# Mutating a nanobody against an Archaeoglobales acylphosphatase

Target, an acylphosphatase from Archaeoglobales: MRVEVYVEGVVQGVGFRYFTQRIAKEIGIKGFVKNLADGRVYIVADGDEEQLDKFLSYIKKGSRSSIVRRVEVREIEESEKFENFNIRF

Starting nanobody (both chains are numbered sequentially, with no antibody scheme): QVQLQESGGGSVQAGGSLKLSCAASGRPISKLMVGWFRQAPGQDREFVATIYWFGSTDYADSVKGRFTISRDNAKNTGYLQMNSLKPEDTAVYYCAADERQTYGPNPEFDYWGQGTQVTVSS

The two are predicted to dock like this:
Amino acid sequence: MRVEVYVEGVVQGVGFRYFTQRIAKEIGIKGFVKNLADGRVYIVADGDEEQLDKFLSYIKKGSRSSIVRRVEVREIEESEKFENFNIRF
Amino acid sequence: QVQLQESGGGSVQAGGSLKLSCAASGRPISKLMVGWFRQAPGQDREFVATIYWFGSTDYADSVKGRFTISRDNAKNTGYLQMNSLKPEDTAVYYCAADERQTYGPNPEFDYWGQGTQVTVSS
Repeated sequence: MRVEVYVEGVVQGVGFRYFTQRIAKEIGIKGFVKNLADGRVYIVADGDEEQLDKFLSYIKKGSRSSIVRRVEVREIEESEKFENFNIRF
Repeated sequence: QVQLQESGGGSVQAGGSLKLSCAASGRPISKLMVGWFRQAPGQDREFVATIYWFGSTDYADSVKGRFTISRDNAKNTGYLQMNSLKPEDTAVYYCAADERQTYGPNPEFDYWGQGTQVTVSS
């Protein structure tokens, strides 16, 4: 199952992308995280339902220096294969 | 398009129970965020409960411990079990759904049912 995630809040310039990558690797989520020009963070996450549920629970809490106000999640079709979880620019 | 049809409304005495149903079509309910809202005459529509894709739930404080949101994925139907009903629970109850999951304030739901009346008499 693959999802795209939009994270709103104080989430850029506060280590949130490193936090996201760290928890993704620990859980086994593949995909990427990047900052958007509008101040949001964008995530593509590939995993099973149990992995995604755990991952999203961490994303909602955020890192210590971040403030996560809103998280929007949508299922998307698989078109790119991911072997890792990377930070993209 | 997702379509929603509520049923199970009616009249009951205070302390009684009702179970509302929300039949969904157009998309598997397991891939919908499903919510229940209610509106009493002269009041704004208020949030009651939400069930997310993976089965976690949220409730308004006014209904916690009395109401239970659930779903049956095989029947593509959501439910609201309402126990220990009070006269202030009297309202039109709406099923709502969205193809996104939104965590945080003011989630928007794109799809709405027509509503079912619940009346609780003292």

All structures and effects on binding described here are computed predictions, not laboratory measurements.

## W53->R

Predicted affinity falls when W53, in the nanobody's CDR2, becomes arginine. The tryptophan rests against the target's strand residues M1, V73, R74 and E75. Arginine trades these contacts for a salt bridge with E75, and the neighboring binder residue F54 loses touch with the target's L52. In this setting, the charge pair apparently cannot repay the loss of a broad aromatic surface. The starting sequence remains the baseline, the best design so far.

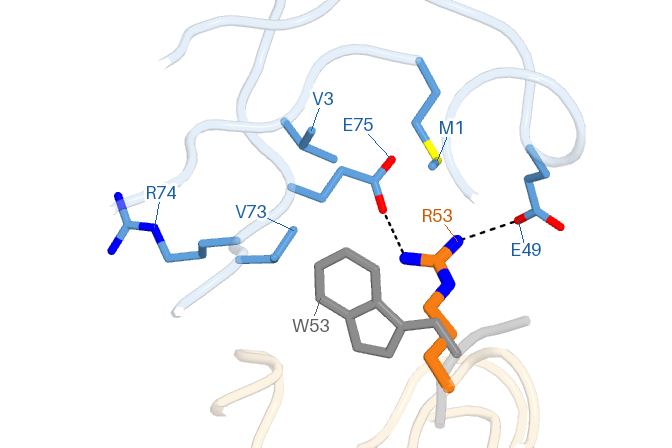
W53->R near target residues M1, E49, V73, R74 and E75, with the old side chain in gray, the new one in orange and the target's residues in blue. Only one of the repeated predictions is pictured each time, with dashes for its possible hydrogen bonds; the text goes by what most predictions agree on, which may be fewer bonds.

## K31->N/Y103->I

Mutating K31 in CDR1 together with Y103 in CDR3 makes predicted affinity fall sharply. In the baseline, K31 forms a salt bridge with the target's E75. Y103 lies against the target's K60, V71 and V73, and its backbone hydrogen-bonds to that of V71.

The mutant cannot be placed reliably on the target, so its contacts are unknown. Asparagine removes a charge and isoleucine replaces a flat ring with a shorter, branched group, but this design cannot separate their effects. Neither is kept.

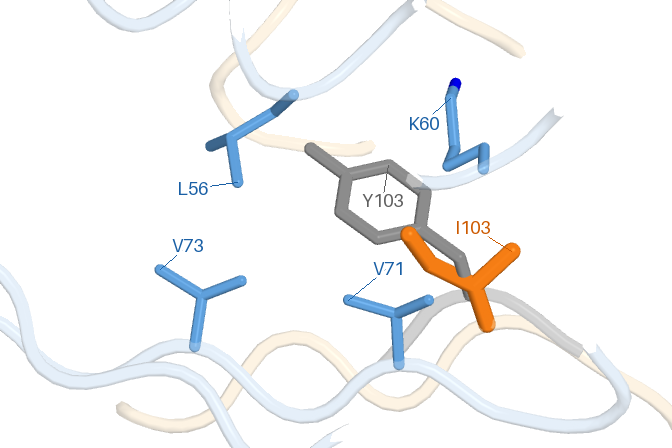
Y103->I with target residues L56, K60, V71 and V73.

## F54->W/T102->I

With tryptophan at position 54 in CDR2 and isoleucine at 102 in CDR3, predicted affinity rises. F54 touches the target's M1 and the helix residues E49, L52 and D53. The larger tryptophan keeps these partners and also reaches L56. I102 lies against the target's R70, as threonine did, and may suit the aliphatic part of that arginine better.

CDR3 also gains contacts: Q101 meets the target's V73, and E108 forms a salt bridge with the target's R70, although the binder's R100 now sits near that same positive charge. Extra nonpolar contact could explain the gain, but neither mutation can be credited alone. The pair becomes the new baseline.

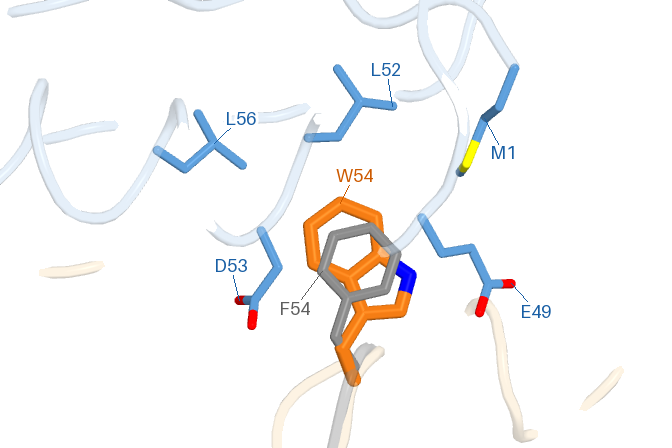
F54->W with target residues M1, E49, L52, D53 and L56.

## R100->A/Q101->S

Shortening these adjacent CDR3 side chains brings a large fall in predicted affinity. R100 lies along the target's E72 and R74 and forms a salt bridge with E72, whereas alanine retains only the R74 contact. Serine at 101 preserves the backbone hydrogen bond to the target's V73 but loses glutamine's close fit against that residue.

CDR2 shifts as well. W53 leaves the target's R74 for V3, L52 and L56, while W54 loses the target's M1 and E49. The two CDR3 side chains may therefore help to position the wider interface, though their shares are unresolved here. The baseline stands.

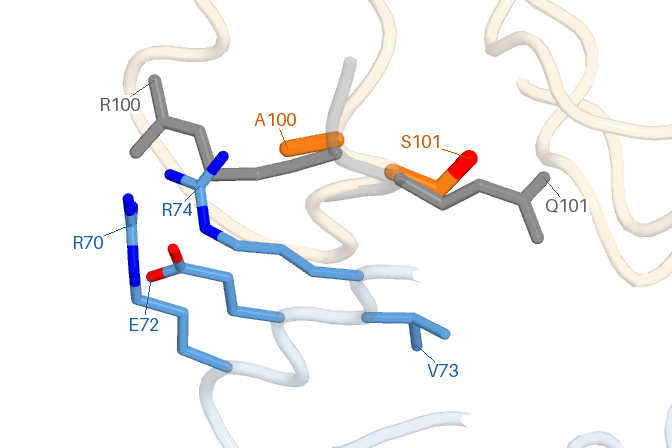
R100->A/Q101->S with target residues R70, E72, V73 and R74.

## R100->H/Y103->E

Predicted affinity falls steeply for this CDR3 pair, and no dependable binding geometry emerges. Histidine is shorter than arginine and mostly uncharged at neutral pH, so it is unlikely to reproduce the salt bridge with the target's E72. Glutamate puts a charge where the tyrosine ring met the target's K60 and V71. Either change could be responsible, and both are discarded.

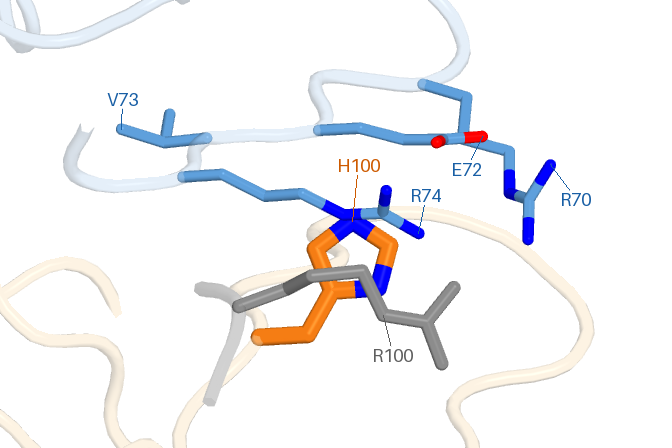
R100->H with target residues R70, E72, V73 and R74.

## Q101->L

Leucine at position 101 in CDR3 causes predicted affinity to fall substantially. Like glutamine, it touches the target's V73 and keeps the backbone hydrogen bond to it, so the contacts do not explain the result. A hydrophobic side chain beside a valine is not automatically an improvement. Glutamine's shape or polar amide may matter to the loop's conformation, and Q101 stays.

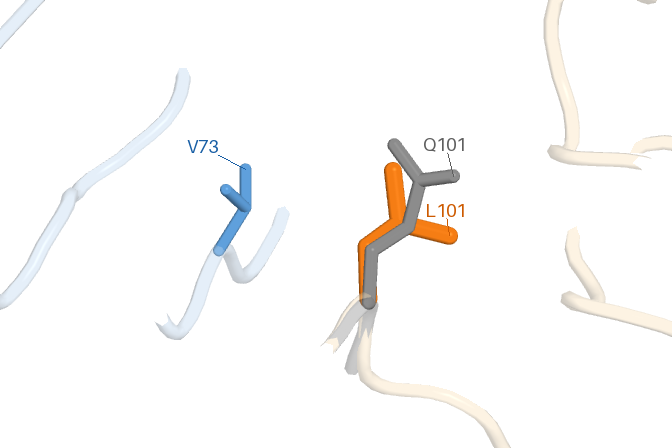
Q101->L with target residue V73.

## D58->R

Reversing the charge at position 58 in CDR2 makes predicted affinity rise. Neither aspartate nor arginine holds a persistent contact with the target, so no direct interaction accounts for the gain. Longer-range electrostatics or an effect on the nanobody's own structure is possible, but neither is established. R58 joins W54 and I102 in the baseline.

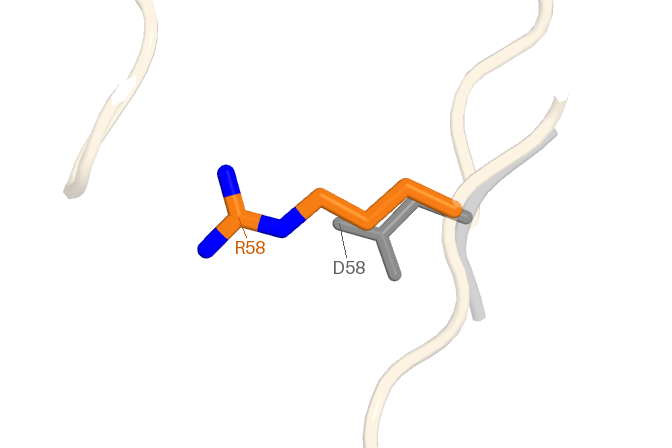
D58->R, with no target residue close enough to be drawn.

## Y103->E

On its own, glutamate at position 103 produces a large fall in predicted affinity and leaves the position of the nanobody on the target uncertain. The baseline tyrosine bridges the target's K60, on a helix, and V71, on a strand, while hydrogen-bonding to V71 through the backbone.

Glutamate might seem a good partner for lysine, but it offers little nonpolar surface and is costly to shield from water beside a valine. This mutation may have been enough to account for the fall with R100->H/Y103->E, which leaves the effect of histidine unknown. Y103 is retained.

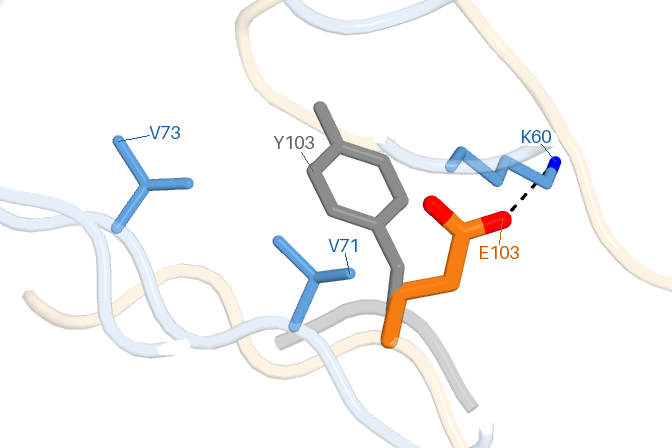
Y103->E with target residues K60, V71 and V73.

## R100->A

Predicted affinity falls when alanine alone replaces R100. The arginine occupies a mixed electrostatic environment, paired with the target's E72 but close to the target's positive R70 and R74. Alanine removes both the attraction and the repulsion, keeping only a contact with R74. The outcome suggests that the salt bridge and the long side chain are worth more than the like charges cost. The baseline keeps R100.

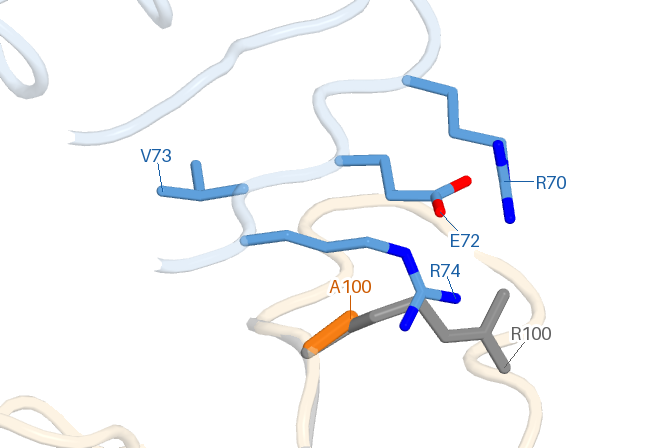
R100->A with target residues R70, E72, V73 and R74.

## Q101->S

Serine at 101, this time with R100 intact, makes predicted affinity fall sharply. The mutant has no trustworthy placement on the target. In the current baseline, glutamine's only steady link is its backbone hydrogen bond to the target's V73, which serine could in principle also make.

Since both leucine and serine fare poorly, a reasonable inference is that glutamine supports the loop shape that presents this backbone to the target strand. The mutation is dropped.

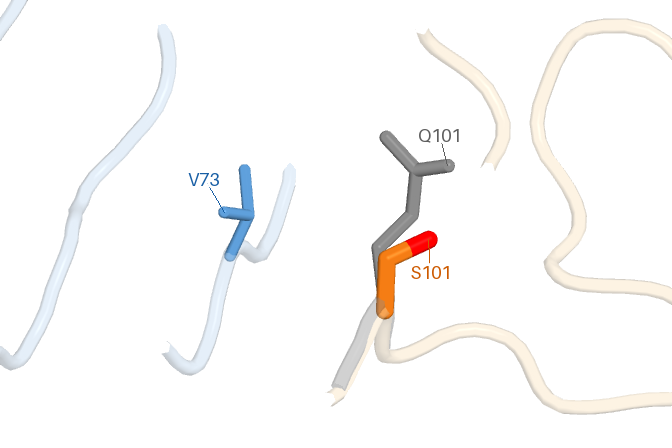
Q101->S with target residue V73.

## G55->F

Predicted affinity is essentially unchanged by phenylalanine in place of G55 in CDR2. Although the position adjoins the binder's W54, neither glycine nor phenylalanine makes lasting contact with the target. The site appears to tolerate a ring without putting it to use, and the baseline keeps glycine.

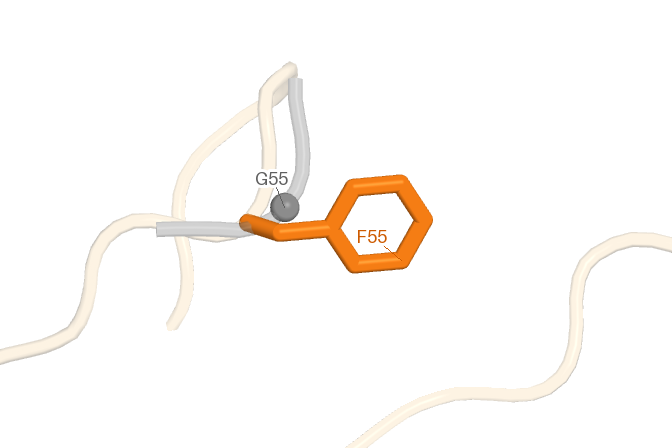
G55->F, with no target residue close enough to be drawn.

## R100->S

A steep fall in predicted affinity follows the replacement of R100 with serine. As with alanine, the short side chain still touches the target's R74 but gives up the contact and salt bridge with E72. Both results point to a need for arginine's reach and charge, although the contacts do not show why serine costs more. The baseline is unchanged.

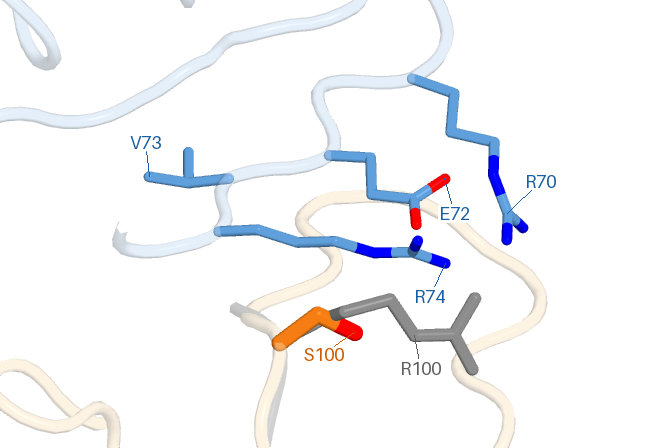
R100->S with target residues R70, E72, V73 and R74.

## P105->A/E108->V

Predicted affinity falls heavily with these two CDR3 mutations, and the complex can no longer be modelled with confidence. In the baseline, P105 only grazes the target's R69, while E108 forms a salt bridge with the target's R70. Valine cannot make that charge pair, and alanine lacks the ring with which proline restrains a backbone. The loss could reflect electrostatics, loop flexibility or both. Neither mutation is carried forward.

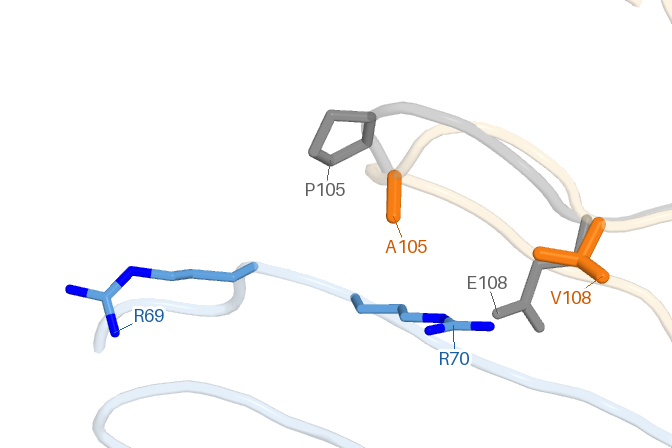
P105->A/E108->V with target residues R69 and R70.

## K31->N

Asparagine alone at position 31 in CDR1 makes predicted affinity fall. The lysine's salt bridge with the target's E75 disappears, and the shorter, neutral side chain finds no stable partner. Loss of the charge pair is the likely cause.

The fall is milder than for K31->N/Y103->I, suggesting that isoleucine added to the damage there, although the baselines differ. K31 stays.

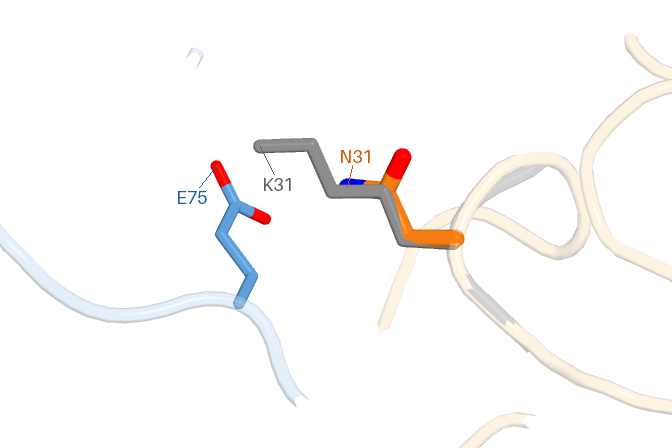
K31->N with target residue E75.

## W53->R

Introduced into the baseline that now carries W54, R58 and I102, arginine at 53 makes predicted affinity rise. It gives up the tryptophan's contacts with the target's V73, R74 and E75, but stays against M1 and forms salt bridges with both E49 and E75. In the starting background it paired only with E75.

The adjacent W54 rearranges, losing its snug fit against the target's M1, E49 and L52 and picking up V73, with a hydrogen bond now linking it to E49. Tryptophan at 54 may thus cover nonpolar surface that position 53 vacates, leaving arginine free to bridge the two glutamates. This is an inference, since the backgrounds differ at three positions. The value of a mutation can evidently depend on the rest of the sequence, and R53 enters the baseline.

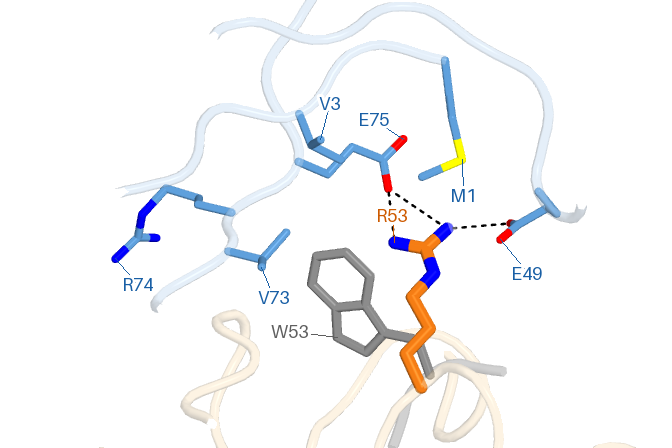
W53->R with target residues M1, E49, V73, R74 and E75.

## Y103->D

With aspartate at position 103, predicted affinity falls sharply. The new side chain forms a salt bridge with the target's K60 and preserves the backbone hydrogen bond to V71, but loses the ring's nonpolar contacts with V71 and V73.

Elsewhere, the binder's P105 gains a backbone hydrogen bond to the target's R70, and the binder's R100 moves away from that positive charge. In CDR2, however, R53 loses its salt bridge with the target's E75 and W54 its hydrogen bond to the target's E49. Together with the glutamate result, this suggests that covering the valines matters more than pairing with the lysine. Tyrosine is kept.

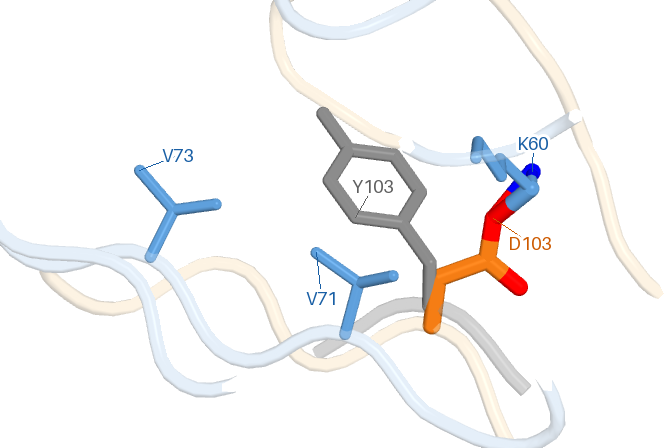
Y103->D with target residues K60, V71 and V73.

## The final design

The best design overall carries W53->R/F54->W/D58->R/T102->I. Its predicted affinity is far above that of the starting nanobody, and its interface is modelled with confidence.

Final sequence: QVQLQESGGGSVQAGGSLKLSCAASGRPISKLMVGWFRQAPGQDREFVATIYRWGSTRYADSVKGRFTISRDNAKNTGYLQMNSLKPEDTAVYYCAADERQIYGPNPEFDYWGQGTQVTVSS

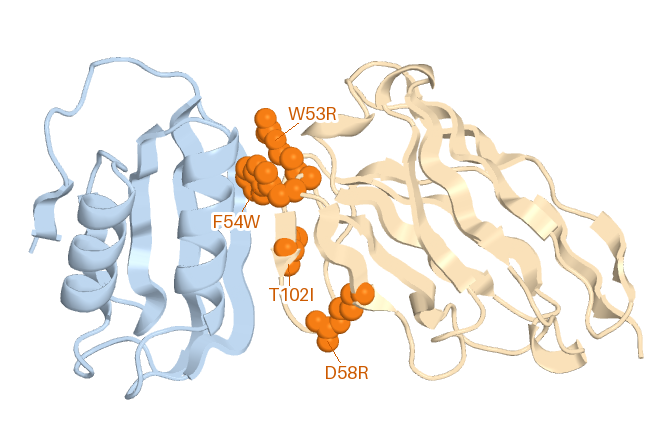
The final complex, with the target in pale blue, the nanobody in pale orange and the side chains that differ from the start as orange spheres.

## What the target wants from a binder

The predictions favor a CDR3 that runs along the target strand from R70 to R74, with backbone hydrogen bonds from binder positions 101 and 103 to the target's V73 and V71. Glutamine is preferred at 101, and tyrosine at 103, where its ring covers the target's K60, V71 and V73. Position 100 calls for a long, positive side chain that reaches the target's E72, even with like charges nearby. The binder's I102 and E108 meet the target's R70, although neither was tested alone.

In CDR1 and CDR2, the predictions favor positive charge toward the target's glutamates: K31 for E75, and R53 for E49 and E75. Arginine at 53 helps only in the background containing W54, R58 and I102, where the large ring at 54 lies against the target's D53, L56 and V73. R58 is favored without any steady contact, while a ring at 55 adds nothing.

The changes to avoid, by these predictions, are acidic residues at 103, small residues at 100, serine or leucine at 101, asparagine at 31 and the combination P105->A/E108->V. A new salt bridge is best judged together with the nonpolar contact it displaces and the neighbors available to make up the loss.